Target, sulfiredoxin: MLRTHTLPIDEVYVPVKRAKTLEAGKVEALANDILENGQTTPIRVRQGKGRYVLIEGYHRLEALRALGEETVTGFVVQARQH

Starting antibody Fv, with each chain numbered sequentially: VH: QVQLQQSGPELVRPGASVKMSCKASGYDFYLLYFHWVKQRPGQALEWIGMINPIFGIITLNQKFRGKATLNVDKSSNTAYMQLSSLTSEDSAVYYCARSFGYVEYWGQGTTLTVSS VL: DIQMTQSPASLSASVGETVTITCRASENIGFNVTWYQQKQGKSPQLLVYNADELEEGVPSRFSGSGSGTQFSLKINSLQPEDFGGYFCQHLSSKSSTFGGGTKLEVK

Structure prediction before any mutation:
């Protein structure tokens, strides 16, 4: 079972050009849901060179940023080793 | 392409207030932060603050608390900055900018002249 | 608050030369540095974001590097249009600070 981590949003690398294609309505809806229900699905990151790299959860990350949060809950995953 | 159109030049007296605007067009992603930046002639850029257009959350440079007030009208995708208690030190070009993780788009600037 | 110390403040170079401009942060800021060009009387233009990612449409002679507290912008083989002002910026969810700027002048 993966453990969730509290990650500083500023330490999560987001490919910003892809972020510009985010659906603004979906980000706003997620932000309102977080405000109302206090619940969020963790994002998924991997450990990169000196930063976390976002794998999944672009809309969720931006919703938390829009709410003024400084941290995000995420799973830190690693490539499988053989 | 996103364009940021700022309001025209302002000439005001010391002690007055001024309100300037920044309208975003061409790319309607309203989750981008609006930033305001001051640049006096021959000097470096100075960050004033930013505002999140969805919830109006403001992060302001401590130096500008009490000086600058930020607002946004989400329906028109327009940001506003009011500067109060103007002095000659407030004479500068003021830029608006928009960011999504980093500042990508800049307005053309609004020149403010504070003169007796 | 985070301070950004940019150097040099002024730089003279000839077309074809390679120049490097640096910014030092007062504390570790990861990769959160952006570089801009600013021509006289104009607004800034984005060159590099996230310390080392080149903005689309910016010539490949520009490159950024660094992490933590030390960052550089390199311009290979200067062209006539490259002369002007350059600024670094730190931006986080909590604050932003600009470097003092570098004026790149033709020798």
């Amino acid at each position: 079972m993966l453990r969730t981590h509290t990650l500083p949003i500023d330490e999560v690398y987001v490919p910003v050009k892809r972020a510009k294609t985010l659906e603004a309505g979906k980000v706003e809806a997620l932000a309102n849901d977080i405000l109302e229900n206090g619940q969020t699905t963790p994002i998924r990151v991997r450990q990169g060179k000196g930063r976390y790299v976002l794998i999944e959860g672009y809309h969720r990350l931006e919703a938390l940023r829009a709410l003024g949060e400084e941290t995000v809950t995420g799973f830190v995953v690693q490539a499988r080793q053989h | 392409q996103v364009q940021l159109q700022q309001s025209g030049p302002e000439l005001v007296r010391p002690g007055a207030s001024v309100k300037m605007s920044c309208k975003a067009s061409g790319y309607d992603f309203y989750l981008l932060y609006f930033h305001w930046v001051k640049q006096r002639p021959g000097q470096a850029l100075e960050w004033i603050g930013m505002i999140n257009p969805i919830f109006g959350i403001i992060t302001l440079n401590q130096k500008f608390r009490g000086k600058a007030t930020l607002n946004v009208d989400k329906s028109s995708n327009t940001a506003y900055m009011q500067l109060s208690s103007l002095t000659s030190e407030d004479s500068a070009v003021y830029y608006c900018a928009r960011s999504f993780g980093y500042v990508e788009y800049w307005g053309q600037g609004t020149t403010l002249t504070v003169s007796s | 608050d985070i301070q950004m110390t940019q150097s040099p403040a002024s730089l003279s170079a000839s077309v074809g030369e390679t120049v490097t401009i640096t910014c030092r942060a007062s504390e570790n800021i990861g990769f959160n540095v952006t570089w801009y060009q600013q021509k006289q009387g104009k607004s800034p233009q984005l060159l590099v974001y996230n310390a080392d990612e080149l903005e689309e449409g910016v010539p490949s002679r520009f490159s950024g590097s660094g992490s933590g507290t030390q960052f550089s912008l390199k311009i290979n083989s200067l062209q006539p249009e490259d002369f002007g002002g350059y600024f670094c910026q730190h931006l986080s969810s909590k604050s932003s600070t600009f470097g003092g700027g570098t004026k790149l002048e033709v020798k």

All structures and binding effects described here come from computational prediction, not from laboratory measurement.

The first variant changes light Phe31 to Trp and light Asn32 to Arg, both in CDR-L1, and the modelled interface improves. The larger ring keeps target Arg51 and adds Glu11, Val12 and Tyr13. Arg32 rests against target Asp10, which Asn only grazes, and hydrogen-bonds to its backbone. Both edits enter the parent sequence, though their contributions cannot be separated.

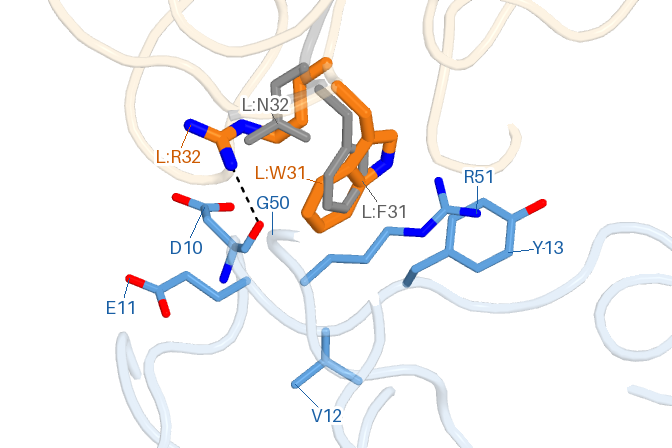
Light Phe31 to Trp and Asn32 to Arg near target Asp10 through Tyr13 and Arg51, with old side chains gray, new ones orange and the target blue. These views use one predicted model apiece and draw its polar contacts as dashes; the description keeps to bonds found in a majority of the models.

In CDR-H2, heavy Phe55 to Thr with heavy Ile57 to Arg comes out far behind in the prediction. The original pair covers a nonpolar patch, Phe55 lying on target Ala31, Leu35, Ala66 and Leu67, and Ile57 on Leu67. Polar replacements probably suit it poorly, but the variant has no reliable pose to inspect.

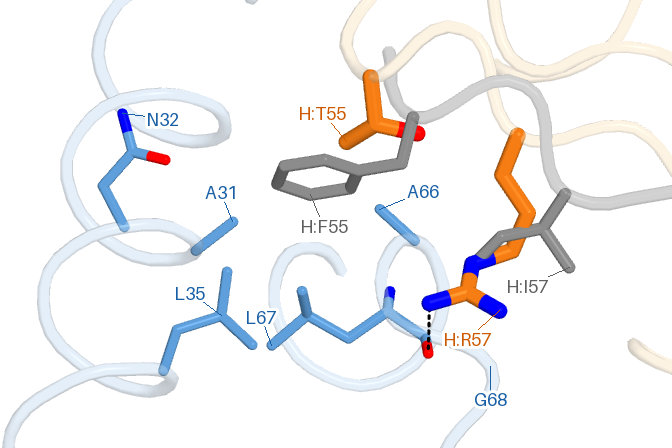
Heavy Phe55 to Thr and Ile57 to Arg beside target Ala31, Leu35, Ala66 and Leu67.

Heavy Phe55 to Val, alone, is inferior by the score. Its placement on the target is also uncertain. Valine is hydrophobic but short, which suggests that this patch needs reach as well as nonpolar character. Phe55 stays.

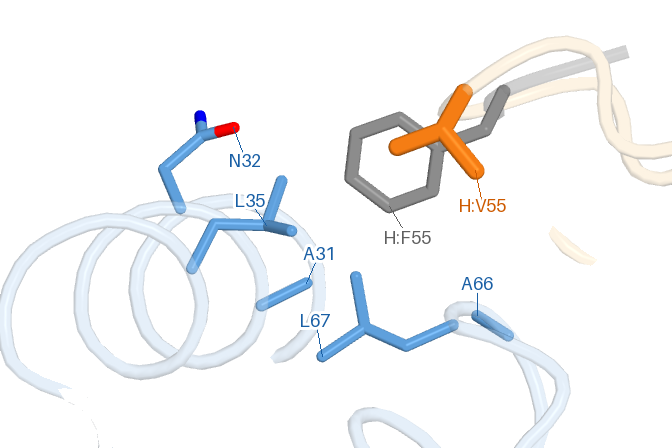
Heavy Phe55 to Val with target Ala31, Leu35, Ala66 and Leu67.

Returning light Trp31 to Phe while changing light Ser93 to Thr in CDR-L3 leaves predicted affinity about the same. Phe keeps target Glu11, Tyr13 and Arg51 but gives up Val12. Thr preserves serine's hydrogen bonds to target Asp10 and also touches Ile9. The larger ring appears dispensable here, but neither edit is adopted.

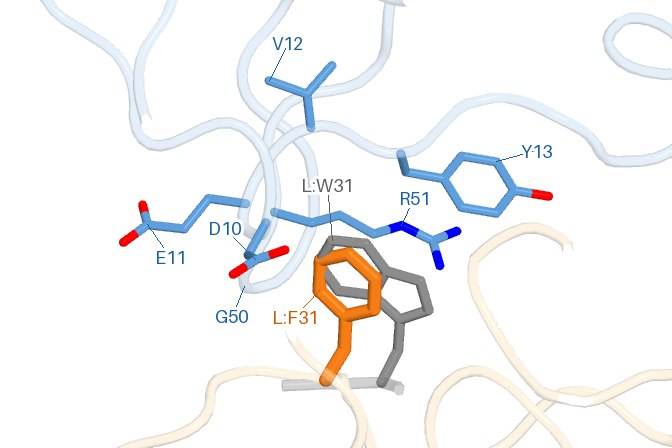
Light Trp31 to Phe among target Glu11, Val12, Tyr13 and Arg51.

With heavy Asn52 to Asp in CDR-H2 and light Ser92 to Thr in CDR-L3, the modelled interface deteriorates sharply. In the parent sequence, Asn52 hydrogen-bonds to the backbone of target Ala66, while Ser92 only brushes target Asp10. Aspartate lacks the amide's hydrogen-bond donor, a possible cause, although paired edits and an unreliable pose leave this open.

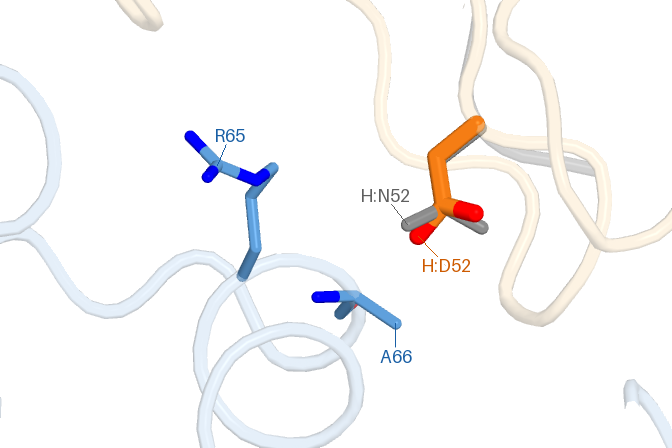
Heavy Asn52 to Asp next to target Arg65 and Ala66.

Light Gly30 to Leu, in CDR-L1, comes out level in the prediction. Leucine reaches target Glu11, where glycine makes no lasting contact. Light Arg32 gains a salt bridge to target Asp10 but also approaches the like-charged Arg65, so the changes may offset each other. Gly30 stays.

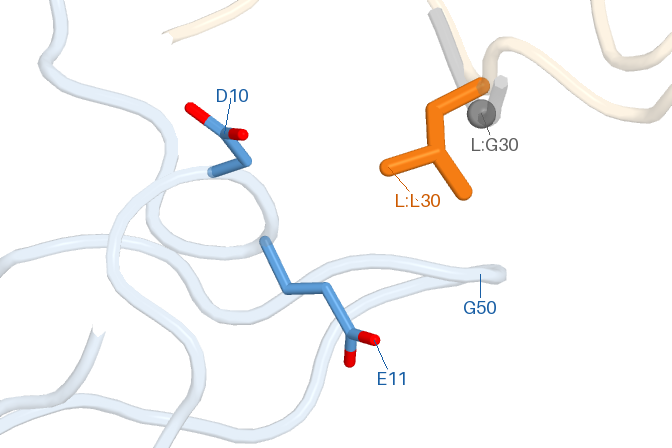
Light Gly30 to Leu near target Asp10, Glu11 and Gly50.

Heavy Phe29 to Asp in CDR-H1, combined with light Trp31 to Phe, is expected to enhance affinity greatly. Heavy Phe29 has no steady partner in the parent sequence, whereas Asp sits against target Glu23 and Ala24 and hydrogen-bonds to the Ala24 backbone. A carboxylate plausibly suits this spot because a helix begins there, exposing backbone NH groups. Heavy Tyr30 and Leu32 settle onto target Leu22 as heavy Leu31 leaves it, and light Phe31 again gives up target Val12. Both edits join the parent sequence.

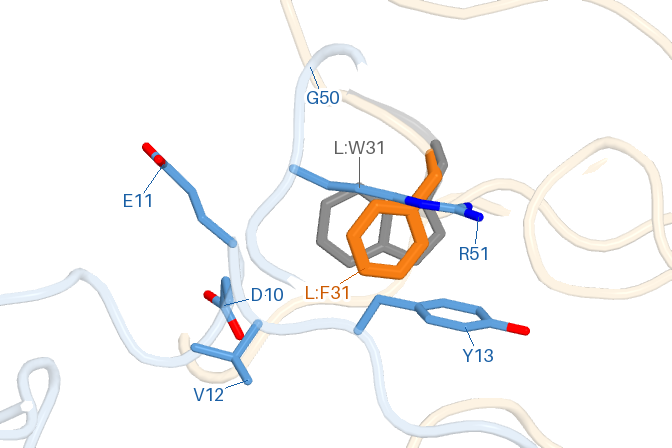
Light Trp31 to Phe beside target Glu11, Val12, Tyr13 and Arg51.

The variant carrying heavy Asn52 to Ala and heavy Ile57 to Lys is far inferior by the score. Alanine loses the hydrogen bond to target Ala66, and lysine meets Gly68 instead of Leu67. The disturbance extends to CDR-H1, where heavy Asp29 loses its bond to target Ala24. Both edits are dropped.

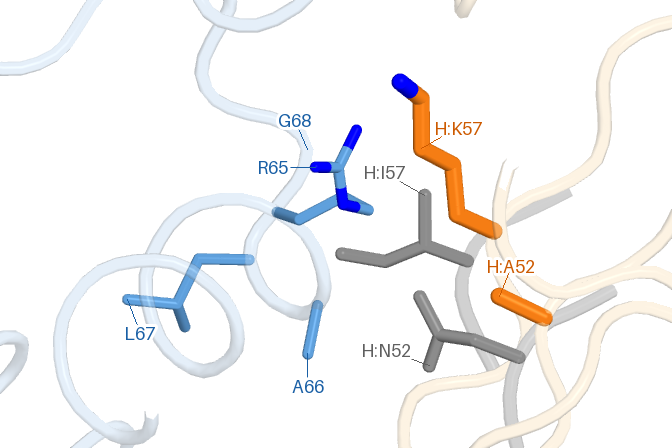
Heavy Asn52 to Ala and Ile57 to Lys along target Arg65 through Gly68.

Heavy Tyr102 to Ala, in CDR-H3, comes out ahead in the prediction and is kept. The tyrosine only skims target Val16, and alanine makes no consistent contact. Elsewhere, heavy Asp29 gains a backbone-to-backbone hydrogen bond with target Ala24, and heavy Leu32 meets target Ala24 and Val27. Removing a bulky, little-used ring may let the heavy chain seat better.

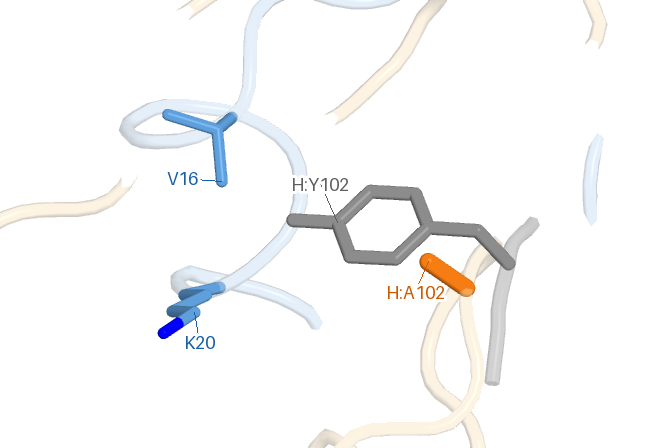
Heavy Tyr102 to Ala near target Val16 and Lys20.

Pairing heavy Ile57 to Arg with light Gly30 to Leu makes little difference by the score. Arg trades target Leu67 for Gly68, Leu touches target Glu11, and heavy Asn52 loses its bond to target Ala66. Neither that bond nor isoleucine at heavy 57 seems indispensable in this setting. The parent sequence is unchanged.

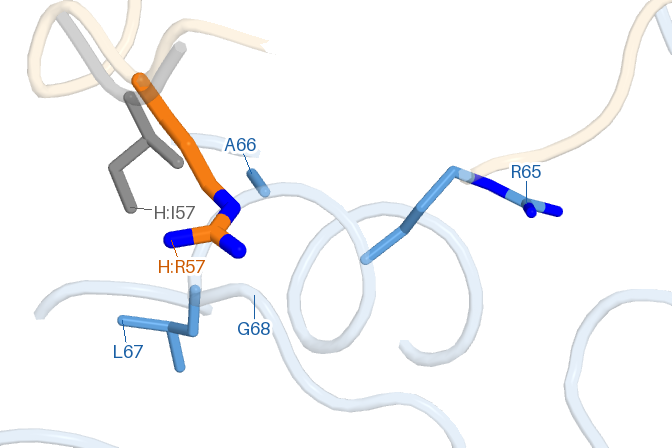
Heavy Ile57 to Arg beside target Ala66, Leu67 and Gly68.

Heavy Phe55 to Thr and heavy Ile57 to Arg, now made on the updated parent sequence, are expected to reduce affinity severely. The packing around target Ala31, Leu35 and Leu67 gives way to an uncertain pose. Since Arg57 is tolerated in the preceding variant, suspicion falls on the loss of the ring.

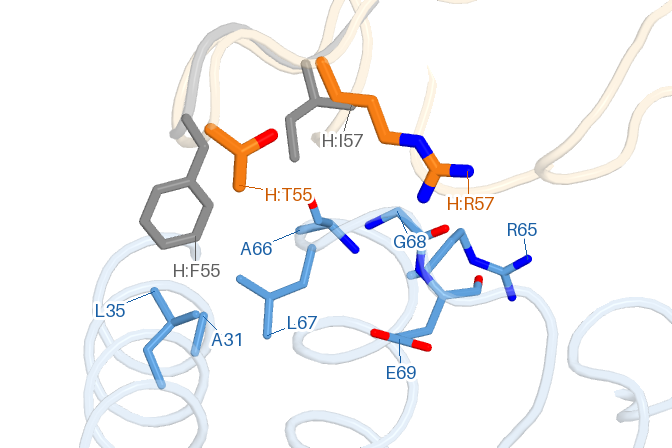
Heavy Phe55 to Thr and Ile57 to Arg, overlaid on the parent's pose near target Ala31, Leu35 and Leu67.

When heavy Tyr30 is changed to Asn in CDR-H1, the modelled interface deteriorates. Tyrosine spans target Lys20 and Leu22, but asparagine reaches only Leu22. Light Tyr49 also loses its hydrogen bond to the backbone of target Val14. The ring, which stays, probably offers a broad surface for the lysine's carbon chain.

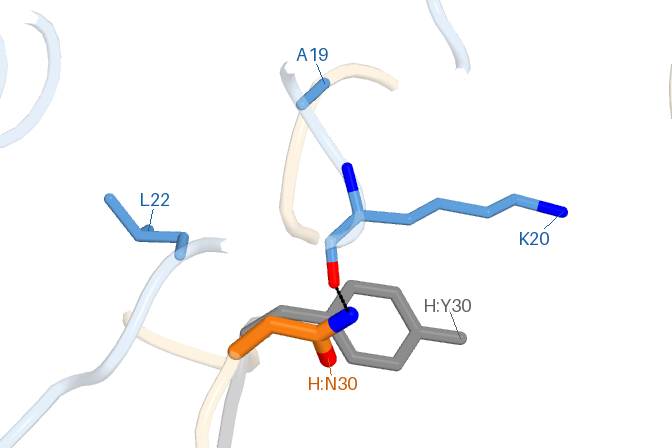
Heavy Tyr30 to Asn with target Ala19, Lys20 and Leu22.

Heavy Asn52 to Ser, together with heavy Phe100 to Asn in CDR-H3, comes out behind in the prediction. Serine hardly reaches target Ala66. Asn100 replaces packing on target Val16, Ala19 and Lys20 with hydrogen bonds to Tyr58 and the Ala19 backbone, and light Glu55 loses its salt bridge to target Lys20. The new polar contacts apparently do not repay these losses.

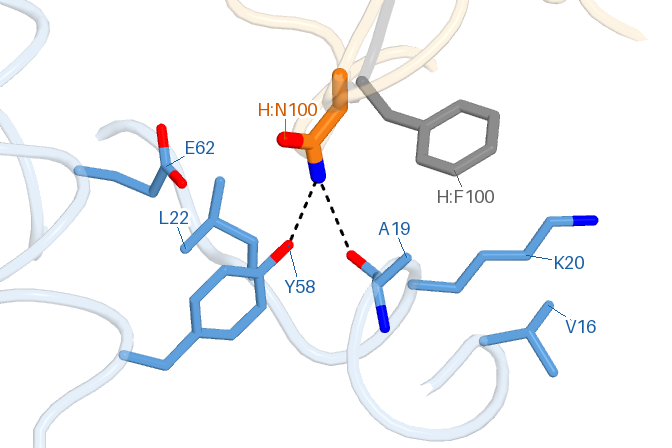
Heavy Phe100 to Asn among target Val16, Ala19, Lys20 and Tyr58.

A large reduction in affinity is expected from heavy Asp29 to Asn with heavy Asn52 to Gly. Neither new residue holds the target, so their hydrogen bonds to the backbone at Ala24 and Ala66 disappear. The binder shifts, taking heavy Tyr30 and Leu32 off target Leu22, which suggests that the original pair helps set its position.

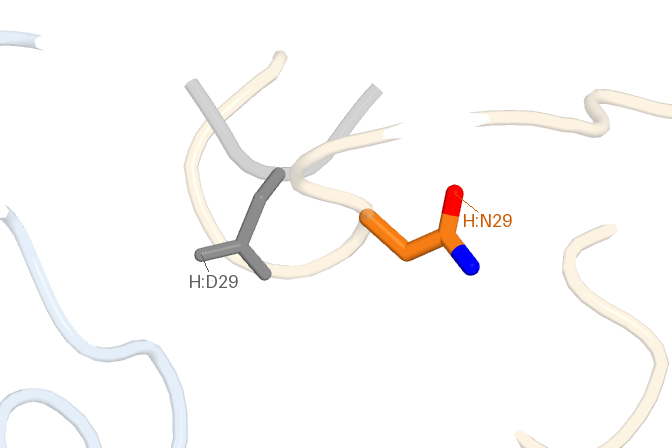
Heavy Asp29 to Asn, with the parent overlaid on the variant's pose and no target residue near enough to draw.

Heavy Glu104 to Tyr in CDR-H3, with light Ser93 to Asn, is markedly inferior by the score. Tyrosine cannot reproduce the salt bridge to target Lys20, and asparagine may disturb serine's hydrogen bonds to target Asp10. No dependable pose emerges, and either edit could be responsible.

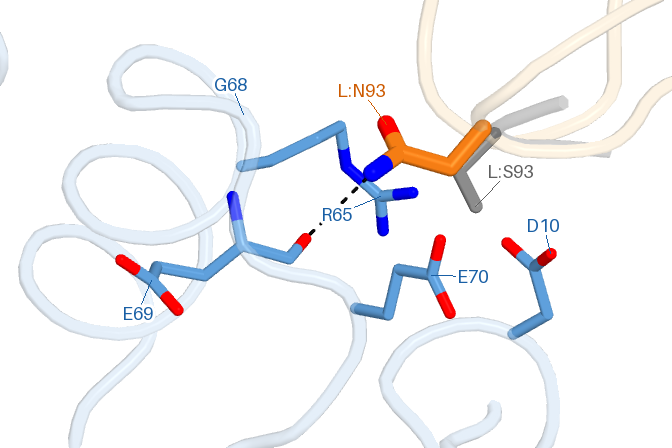
Light Ser93 to Asn near target Asp10, Arg65 and Glu70.

Heavy Phe55 to Thr, by itself, comes out far behind in the prediction, again without a trustworthy pose. This edit is therefore enough to cause a large loss. Threonine is both short and polar, probably a poor cover for target Ala31, Leu35 and Leu67, consistent with the milder setback from nonpolar valine.

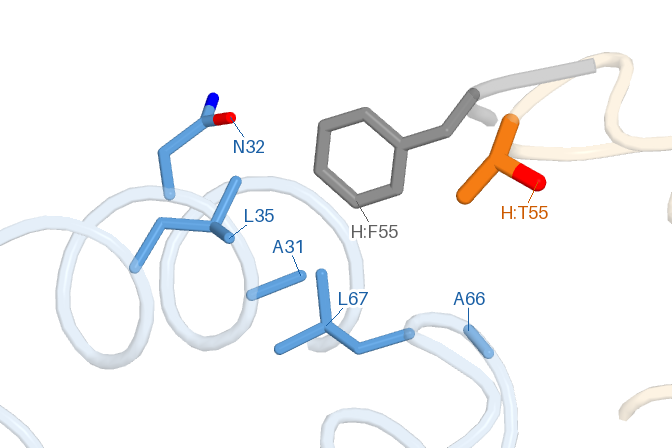
Heavy Phe55 to Thr beside target Ala31, Leu35 and Leu67.

After heavy Ser99 to Gly in CDR-H3, the modelled interface is about as good as before. Neither residue engages the target steadily. Heavy Asp29 gains packing on target Ala24, while light Tyr49 loses its bond to target Val14. The edit is not kept.

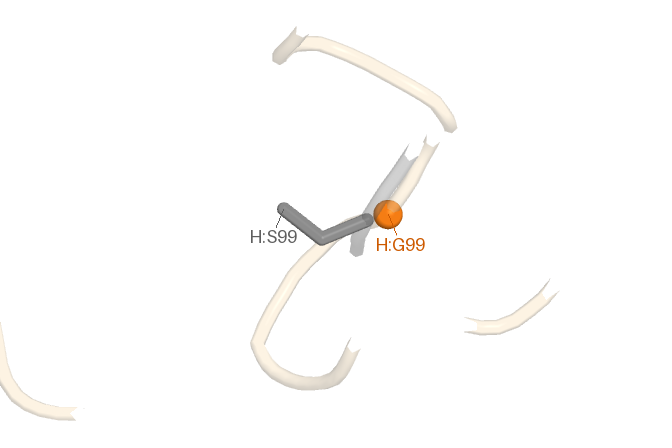
Heavy Ser99 to Gly, with no target residue close enough to show.

The best design carries heavy Phe29 to Asp, heavy Tyr102 to Ala and light Asn32 to Arg, and comes out far ahead of the start in the prediction.

Its sequence: VH: QVQLQQSGPELVRPGASVKMSCKASGYDDYLLYFHWVKQRPGQALEWIGMINPIFGIITLNQKFRGKATLNVDKSSNTAYMQLSSLTSEDSAVYYCARSFGAVEYWGQGTTLTVSS VL: DIQMTQSPASLSASVGETVTITCRASENIGFRVTWYQQKQGKSPQLLVYNADELEEGVPSRFSGSGSGTQFSLKINSLQPEDFGGYFCQHLSSKSSTFGGGTKLEVK

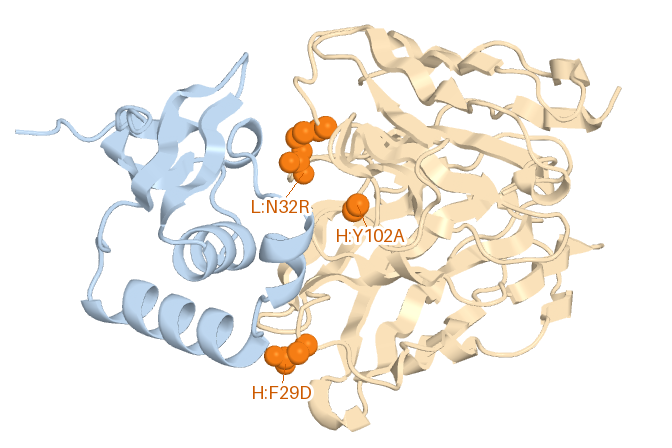
The final complex, with the target pale blue, the binder pale orange and side chains that differ from the start as orange spheres.

Against sulfiredoxin, the predictions most clearly favor a large hydrophobic ring at heavy 55, over target Ala31, Leu35 and Leu67. Single edits also support an aromatic at heavy 30, across target Lys20 and Leu22, and a small side chain at heavy 102.

Paired edits give less certain support for the rest. On the heavy chain they favor Asp29 and Asn52 for the target backbone at Ala24 and Ala66, Phe100 for the surface around target Val16 and Ala19, and an acid at 104 for target Lys20. On the light chain they favor Phe or Trp at 31 against target Tyr13 and Arg51, with Arg32 and a small hydroxyl side chain at 93 facing target Asp10.

The predictions argue against swapping the well-packed rings for short or polar residues, and every variant that replaces heavy Asn52 falls behind. An added contact, like that from leucine at light 30, does not necessarily raise predicted affinity.